# Mutating a minibinder against a head-tail connector protein

The target is a head-tail connector protein from Comamonadaceae, possibly a single domain of it. Its binding site is largely helical, with some loop residues, and mixes nonpolar patches with polar and charged side chains.

Target sequence: MITSLDLARRYCRASTSDDVLLTLLVEAAEGLAEKFLNRKVFADQVALDAALADGTAGDSPMVANAQFRAAVLEMVSDRYDKRGDQPTPAAMTRAERILWTDRVGLGV

The starting minibinder has 93 residues: GKEIWRQQMASLKFGLEYLANLPEEEPGSRFDKIDILFEIFMEDVEALRKEAYSDPEFDDEDRKAADEAFEEAKRIRKEWEEIKAERERERAQ

All structures and binding outcomes described here come from computation, and none has been measured. Each mutant is made from the working design, the best sequence so far, and compared with it. Mutations always refer to the binder, which meets the target through helices 1 and 2.

## F14→H + D44→E

Binder F14, in helix 1, rests against target T101. Binder D44, in helix 2, touches target N65 and A66 and hydrogen-bonds to the A66 backbone.

Predicted binding is essentially unchanged, and the starting sequence remains the working design. Both replacements keep these contacts, probably because one preserves a ring and the other a carboxylate, although binder S11 and K33 lose hydrogen bonds to target Q67 and S77, respectively.

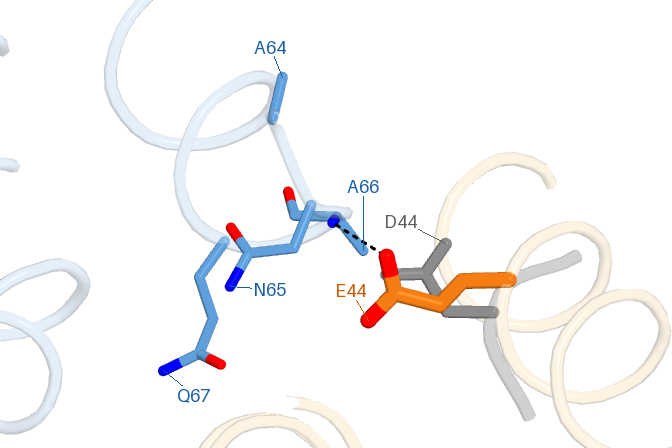
D44→E beside target N65, A66 and Q67, with the old side chain gray, the new one orange and target residues blue. Dashes in these pictures mark polar contacts in a single prediction; a bond that most other predictions lack is treated as absent in the text.

## L12→K + K33→I

Binder L12, in helix 1, grazes target Q67. Binder K33, in helix 2, lies against target Y11, hydrogen-bonds to S77 and forms a salt bridge with D81.

The predicted effect is strongly negative, and the binder has no reliable placement. Isoleucine's inability to form side-chain hydrogen bonds may matter, but so may the new charge at position 12.

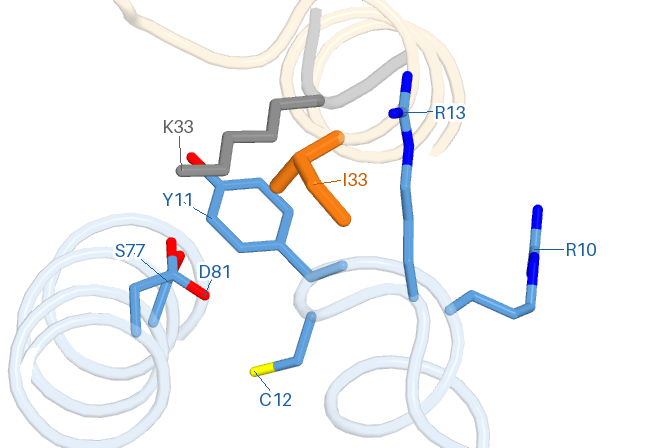
K33→I, overlaid on the earlier design's pose, near target Y11, S77 and D81.

## K33→Q + I36→D

Binder K33 reaches target Y11, S77 and D81, while binder I36, a turn further along, covers target R10 and Y11.

Predicted binding is weaker. Yet binder Q33 hydrogen-bonds to target S77 and the Y11 backbone, and binder D36 forms salt bridges with target R10 and R13. The bridge to target D81 is gone. One plausible explanation is that the new ion pairs cannot repay the cost of stripping water from aspartate at a packing position.

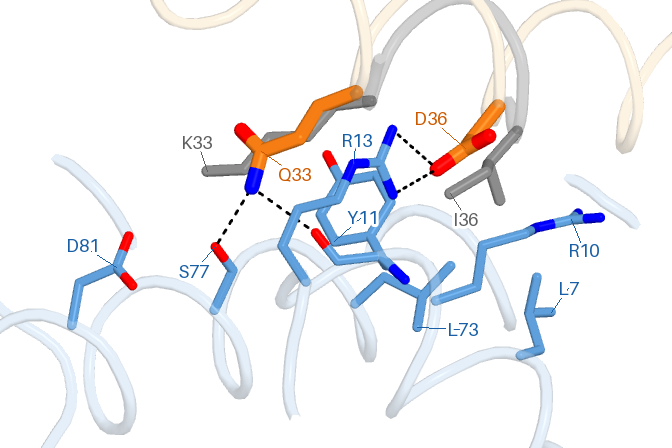
I36→D and K33→Q with target R10, Y11, R13, S77 and D81.

## L12→I + D32→G

Binder L12 makes only glancing contact with target Q67, whereas binder D32, early in helix 2, forms a salt bridge with target R13.

This pair has a negative predicted effect. Isoleucine remains as peripheral as leucine, and glycine holds no lasting contact. The lost bridge, or glycine's tendency to loosen helices, is the likelier cause.

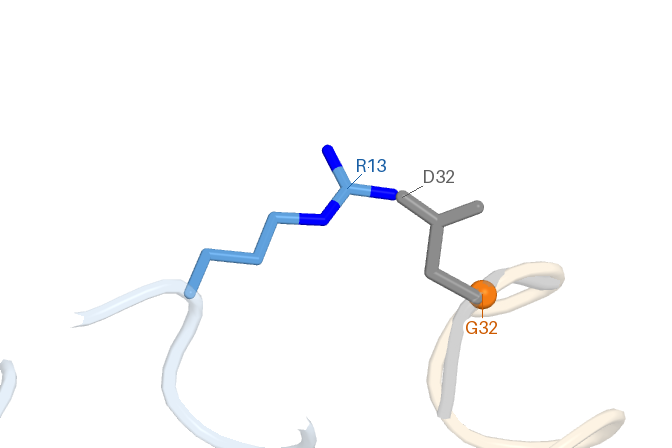
D32→G opposite target R13.

## F14→G + Y18→K + S29→T + E39→W

In helix 1, binder F14 and Y18 cover target T101 and I98, respectively. Binder loop residue S29 brushes target R13, and binder E39, in helix 2, pairs with target R10.

The mutant is predicted to bind more weakly. Binder G14 and T29 lack stable contacts, K18 shifts to target R97, and W39 leans on target L7. Binder K33 also loses its bridge to target D81. The new contacts probably fail to replace the lost aromatic packing and charge pairing.

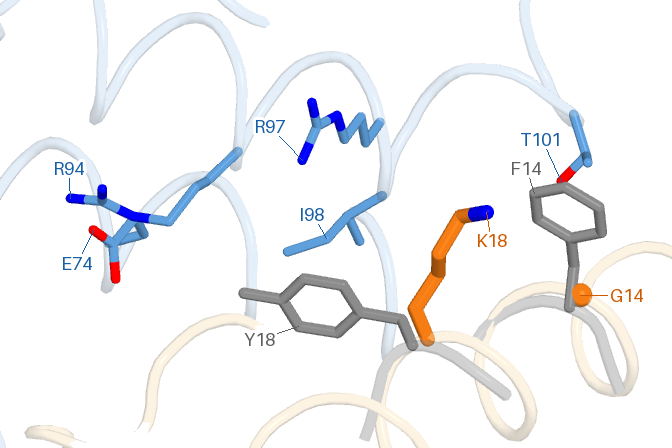
Y18→K and F14→G near target R97, I98 and T101.

## F14→R + K33→R + I36→Y + E39→G

Binder F14 touches target T101, and binder K33 spans target Y11, S77 and D81. Binder I36 sits against target R10 and Y11, with binder E39 countering that arginine's charge.

Predicted binding is much weaker. Without a dependable pose, contacts cannot explain the result, though crowding by tyrosine and removal of the acid are possible causes.

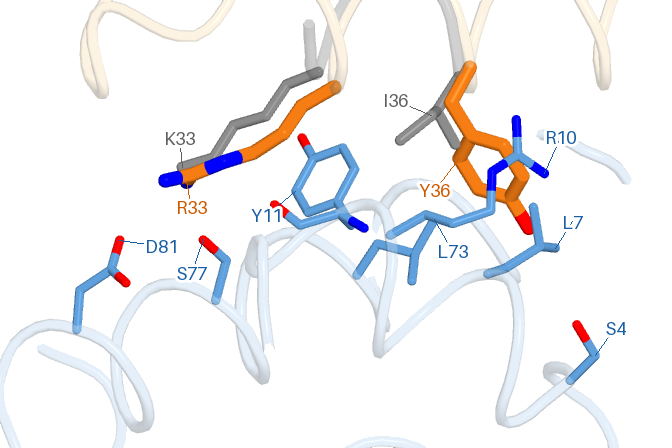
K33→R and I36→Y, placed on the earlier design's pose, beside target R10, Y11, S77 and D81.

## P23→I + D44→N

Binder P23, in helix 1, has no persistent target contact. Binder D44 touches target N65 and A66, hydrogen-bonding to the latter's backbone.

The predicted effect is positive, and this mutant becomes the working design. Binder N44 keeps the backbone bond, I23 stays clear of the target, and binder loop residue R30 gains a hydrogen bond to target Y11. A neutral amide may be easier to bury than a carboxylate, and replacing proline may steady the helix, but their contributions cannot be separated.

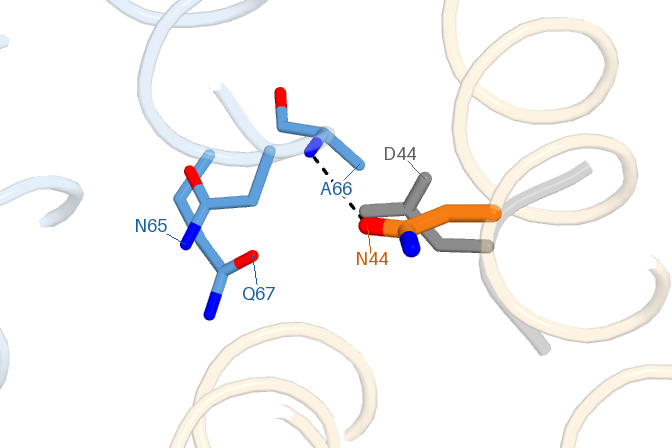
D44→N alongside target N65, A66 and Q67.

## F14→Y + L37→W + F41→L + N44→F

Binder F14 meets target T101. Along helix 2, binder L37 contacts target Y11 and A70, F41 covers target A66 and Q67, and N44 bonds to the target A66 backbone.

Modelled binding is far weaker, even though binder Y14 extends to target R97 and I98, and W37 to target E74 and I98. Binder L41 loses target Q67, F44 loses the backbone bond, and R30 and K33 lose their bonds to target Y11 and D81. The larger rings may gain contact at the expense of overall fit.

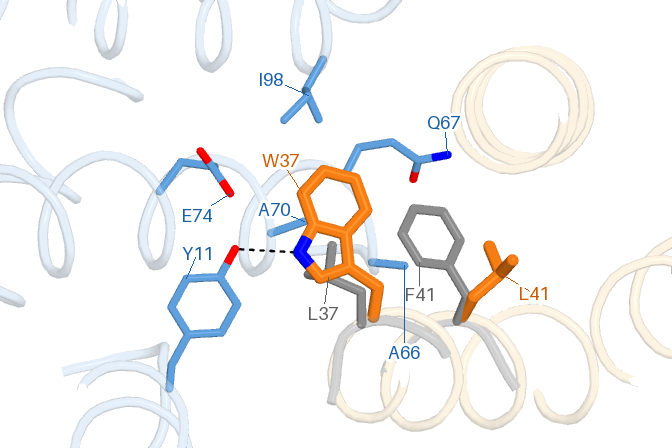
L37→W and F41→L among target Y11, A66, Q67, A70, E74 and I98.

## F14→L + L37→E + E39→K + F41→H

Binder F14 lies on target T101, L37 on target Y11 and A70, and F41 on target A66 and Q67. Binder E39 pairs with target R10.

The predicted effect is severely negative, leaving the binding geometry uncertain. Glutamate may bury a charge on a nonpolar patch, while lysine would face a positive arginine.

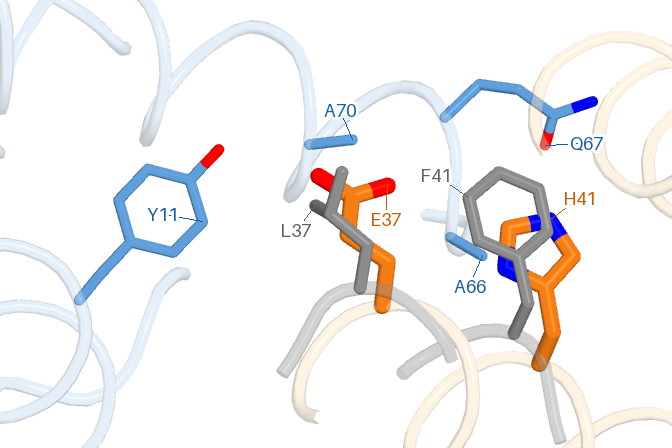
L37→E and F41→H with target Y11, A66, Q67 and A70.

## S11→Y + Y18→M + R30→N + I40→V

Binder S11, in helix 1, hydrogen-bonds to target N65, Q67 and D102, and binder Y18 touches target I98. Binder R30 bonds to target Y11 and E74, close to positive R94. Binder I40, in helix 2, contacts target L7 and A66.

Much weaker binding is predicted. Methionine and valine keep their predecessors' partners, but binder N30 disengages. The new tyrosine moves against target T101 and D102, keeping the main-chain bond to Q67 but losing serine's side-chain bonds. These polar losses probably contribute.

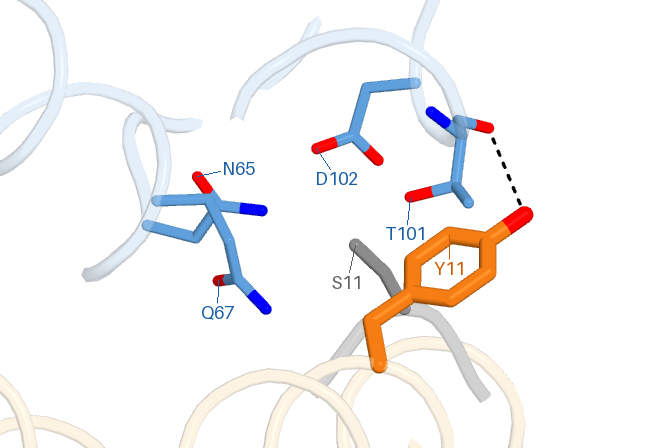
S11→Y beside target N65, Q67, T101 and D102.

## Q7→E + Y18→W + K33→Q + L37→I

Binder Q7, in helix 1, has no regular partner, and Y18 rests on target I98. Binder K33 engages target Y11, S77 and D81, while L37 touches target Y11 and A70.

Predicted binding is stronger, so all four mutations enter the working design. Binder E7 forms a salt bridge with target R39, and W18 covers target I98. Binder Q33 and I37 both touch target Y11, with glutamine bonding to its backbone. The added bridge and broader ring may outweigh the lost contacts with target A70, S77 and D81, although no mutation is tested alone.

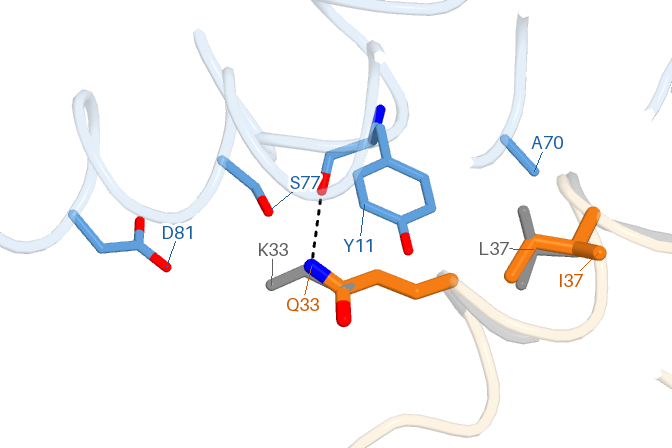
K33→Q and L37→I near target Y11, A70, S77 and D81.

## E7→Q + Q33→R + I36→R + F41→K

Binder E7 pairs with target R39, and Q33 bonds to the target Y11 backbone. Binder I36 covers target R10 and Y11, and F41 covers target A66 and Q67.

Together these have a strongly negative predicted effect, and no trustworthy pose emerges. Added positive charge may repel the target's arginines while displacing nonpolar packing.

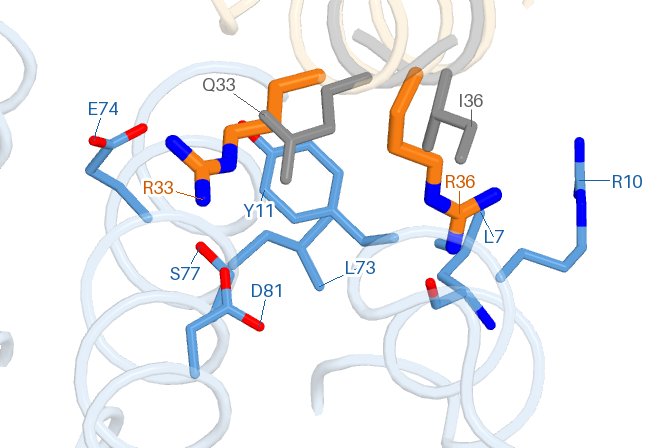
Q33→R and I36→R, superimposed on the earlier design's pose, with target R10, Y11, S77 and D81.

## S11→H + Q33→V + E39→Q + N44→T

Binder S11 hydrogen-bonds to target N65, Q67 and D102. Binder Q33 and N44 bond to the target backbone at Y11 and A66, respectively, and binder E39 pairs with target R10.

Predicted binding becomes far weaker. The complex cannot be modelled with confidence, perhaps because so many polar interactions are disturbed together.

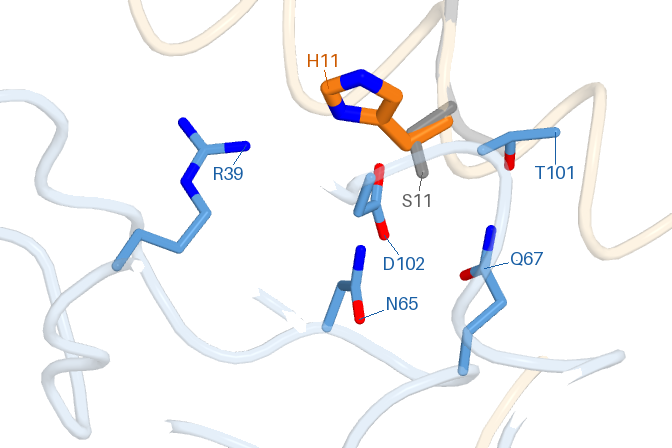
S11→H, laid over the earlier design's pose, near target N65, Q67 and D102.

## G15→T + Q33→Y + I37→W + F41→I

Binder G15, in helix 1, skims target Q67. Binder Q33 and I37 contact target Y11, and F41 sits over target A66 and Q67.

The predicted effect is large and negative, with no well-defined pose. Large rings might crowd target Y11, and threonine may not fit the space glycine occupies.

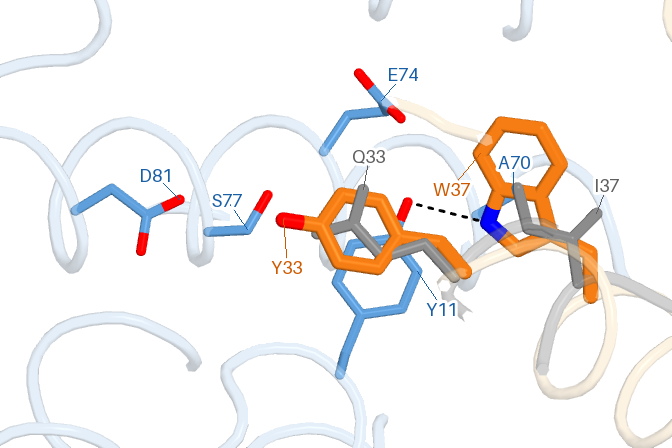
I37→W and Q33→Y with target Y11, A70, E74 and S77.

## F14→L + I37→H + I40→V + N44→M

Binder F14 touches target T101, I37 touches target Y11, and I40 contacts target L7, A66 and R69. Binder N44 lies against target N65 and A66, bonding to the A66 backbone.

Here predicted binding is weaker. The packing partners persist, and binder H37 adds a hydrogen bond to target Y11 and contact with A70. However, methionine loses the backbone bond, and the smaller leucine and valine may pack less fully.

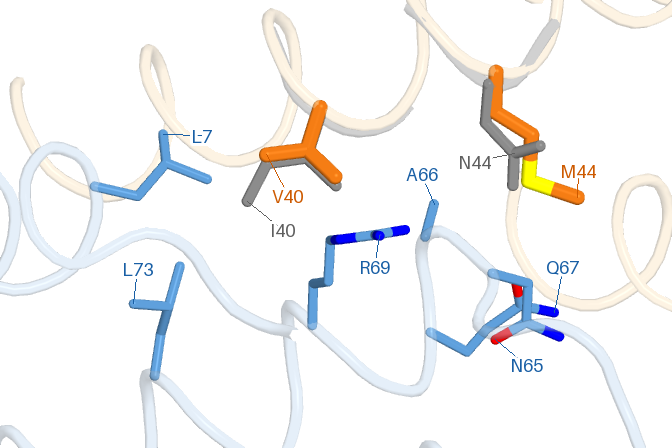
I40→V and N44→M beside target L7, N65, A66 and R69.

## L12→I + F14→M + G15→P + E39→R

Binder L12 and G15 lightly touch target Q67, F14 rests on target T101, and E39 forms a salt bridge with target R10.

The result is much weaker predicted binding. Binder M14 retains target T101 and P15 presses on target Q67, but I12 loses contact and S11 loses its bond to target N65. The new arginine sits near target R10. Charge repulsion and helix distortion by proline are both plausible causes.

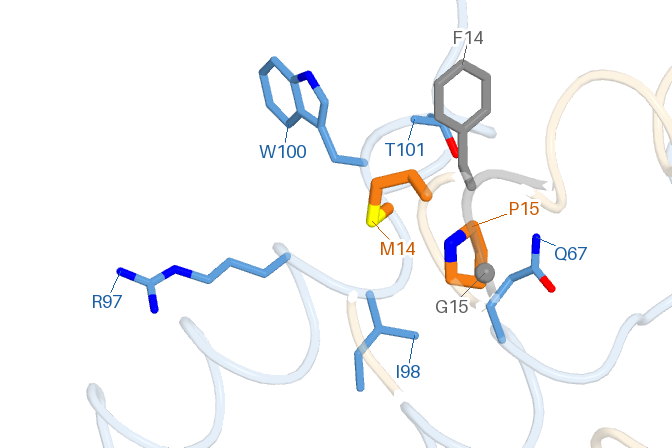
F14→M and G15→P near target Q67, I98 and T101.

## S11→E + L12→V + R30→H + F41→Y

Binder S11 bonds to target N65, Q67 and D102, and L12 grazes target Q67. Binder R30 links target Y11 and E74, while F41 covers target A66 and Q67.

A sharply negative effect is predicted, and the binder's position is unresolved. Glutamate may be too large for serine's place and could repel target D102, while histidine may fall short of target E74.

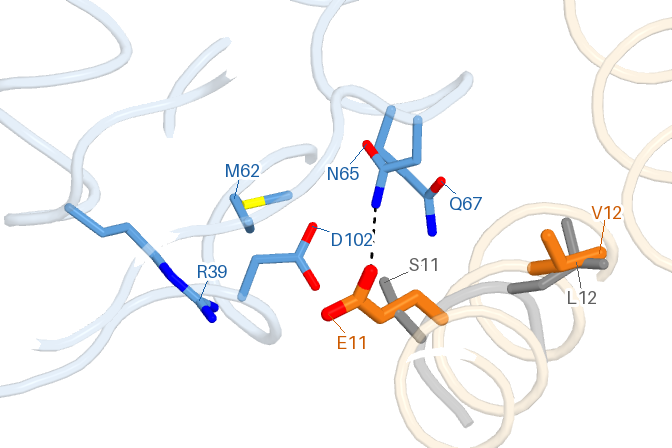
S11→E and L12→V with target R39, N65, Q67 and D102.

## I4→L + W18→S + R30→N + Q33→W

In helix 1, binder I4 and W18 contact target L48 and I98, respectively. Binder R30 and Q33 hydrogen-bond to target Y11, and R30 also pairs with target E74.

Binding is predicted to be far weaker, without a credible pose. Lost aromatic packing and disrupted hydrogen bonding around target Y11 are reasonable suspects.

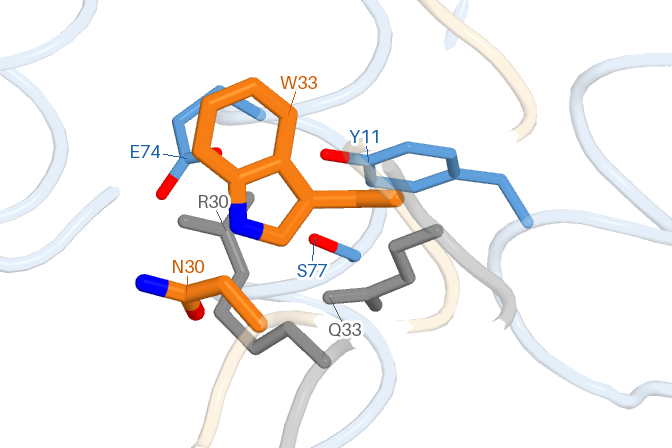
Q33→W and R30→N, mapped onto the earlier design's pose, beside target Y11, E74 and S77.

## The final design: Q7→E + Y18→W + P23→I + K33→Q + L37→I + D44→N

The best design overall has stronger predicted binding than the start and a confidently modelled interface.

Final sequence: GKEIWREQMASLKFGLEWLANLIEEEPGSRFDQIDIIFEIFMENVEALRKEAYSDPEFDDEDRKAADEAFEEAKRIRKEWEEIKAERERERAQ

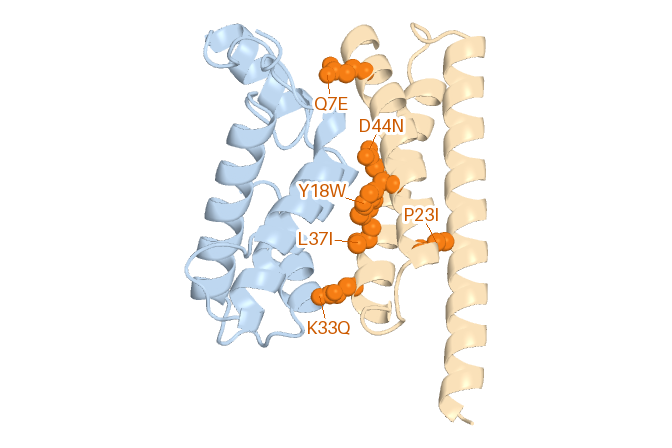
The whole final complex, with the target pale blue, the binder pale orange and side chains that differ from the start as orange spheres.

## What the target wants from a binder

Because every mutant combines mutations, preferences at single positions are inferences. On binder helix 1, the predictions favor a small hydrogen-bonding serine at 11 for target N65, Q67 and D102, and an acid at 7 for target R39. Aromatic rings at binder 14 and 18 cover target T101 and I98, while a nonpolar residue at 4 meets target L48.

On helix 2, the favored core has isoleucines at binder 36, 37 and 40 and phenylalanine at 41, against the surface around target L7, Y11 and A66. Neutral amides at binder 33 and 44 bond to the target backbone. Acids at binder 32 and 39 complement target R13 and R10, and the binder's loop arginine at 30 engages target Y11 and E74.

The predictions disfavor combinations that put charges in this core, face target R10 with positive residues, enlarge binder 11 or 15, introduce glycine or proline into the helices, or place bulky rings at binder 33, 36, 37 or 44. Side chains that match the local space and chemistry fare better than those that merely add contacts.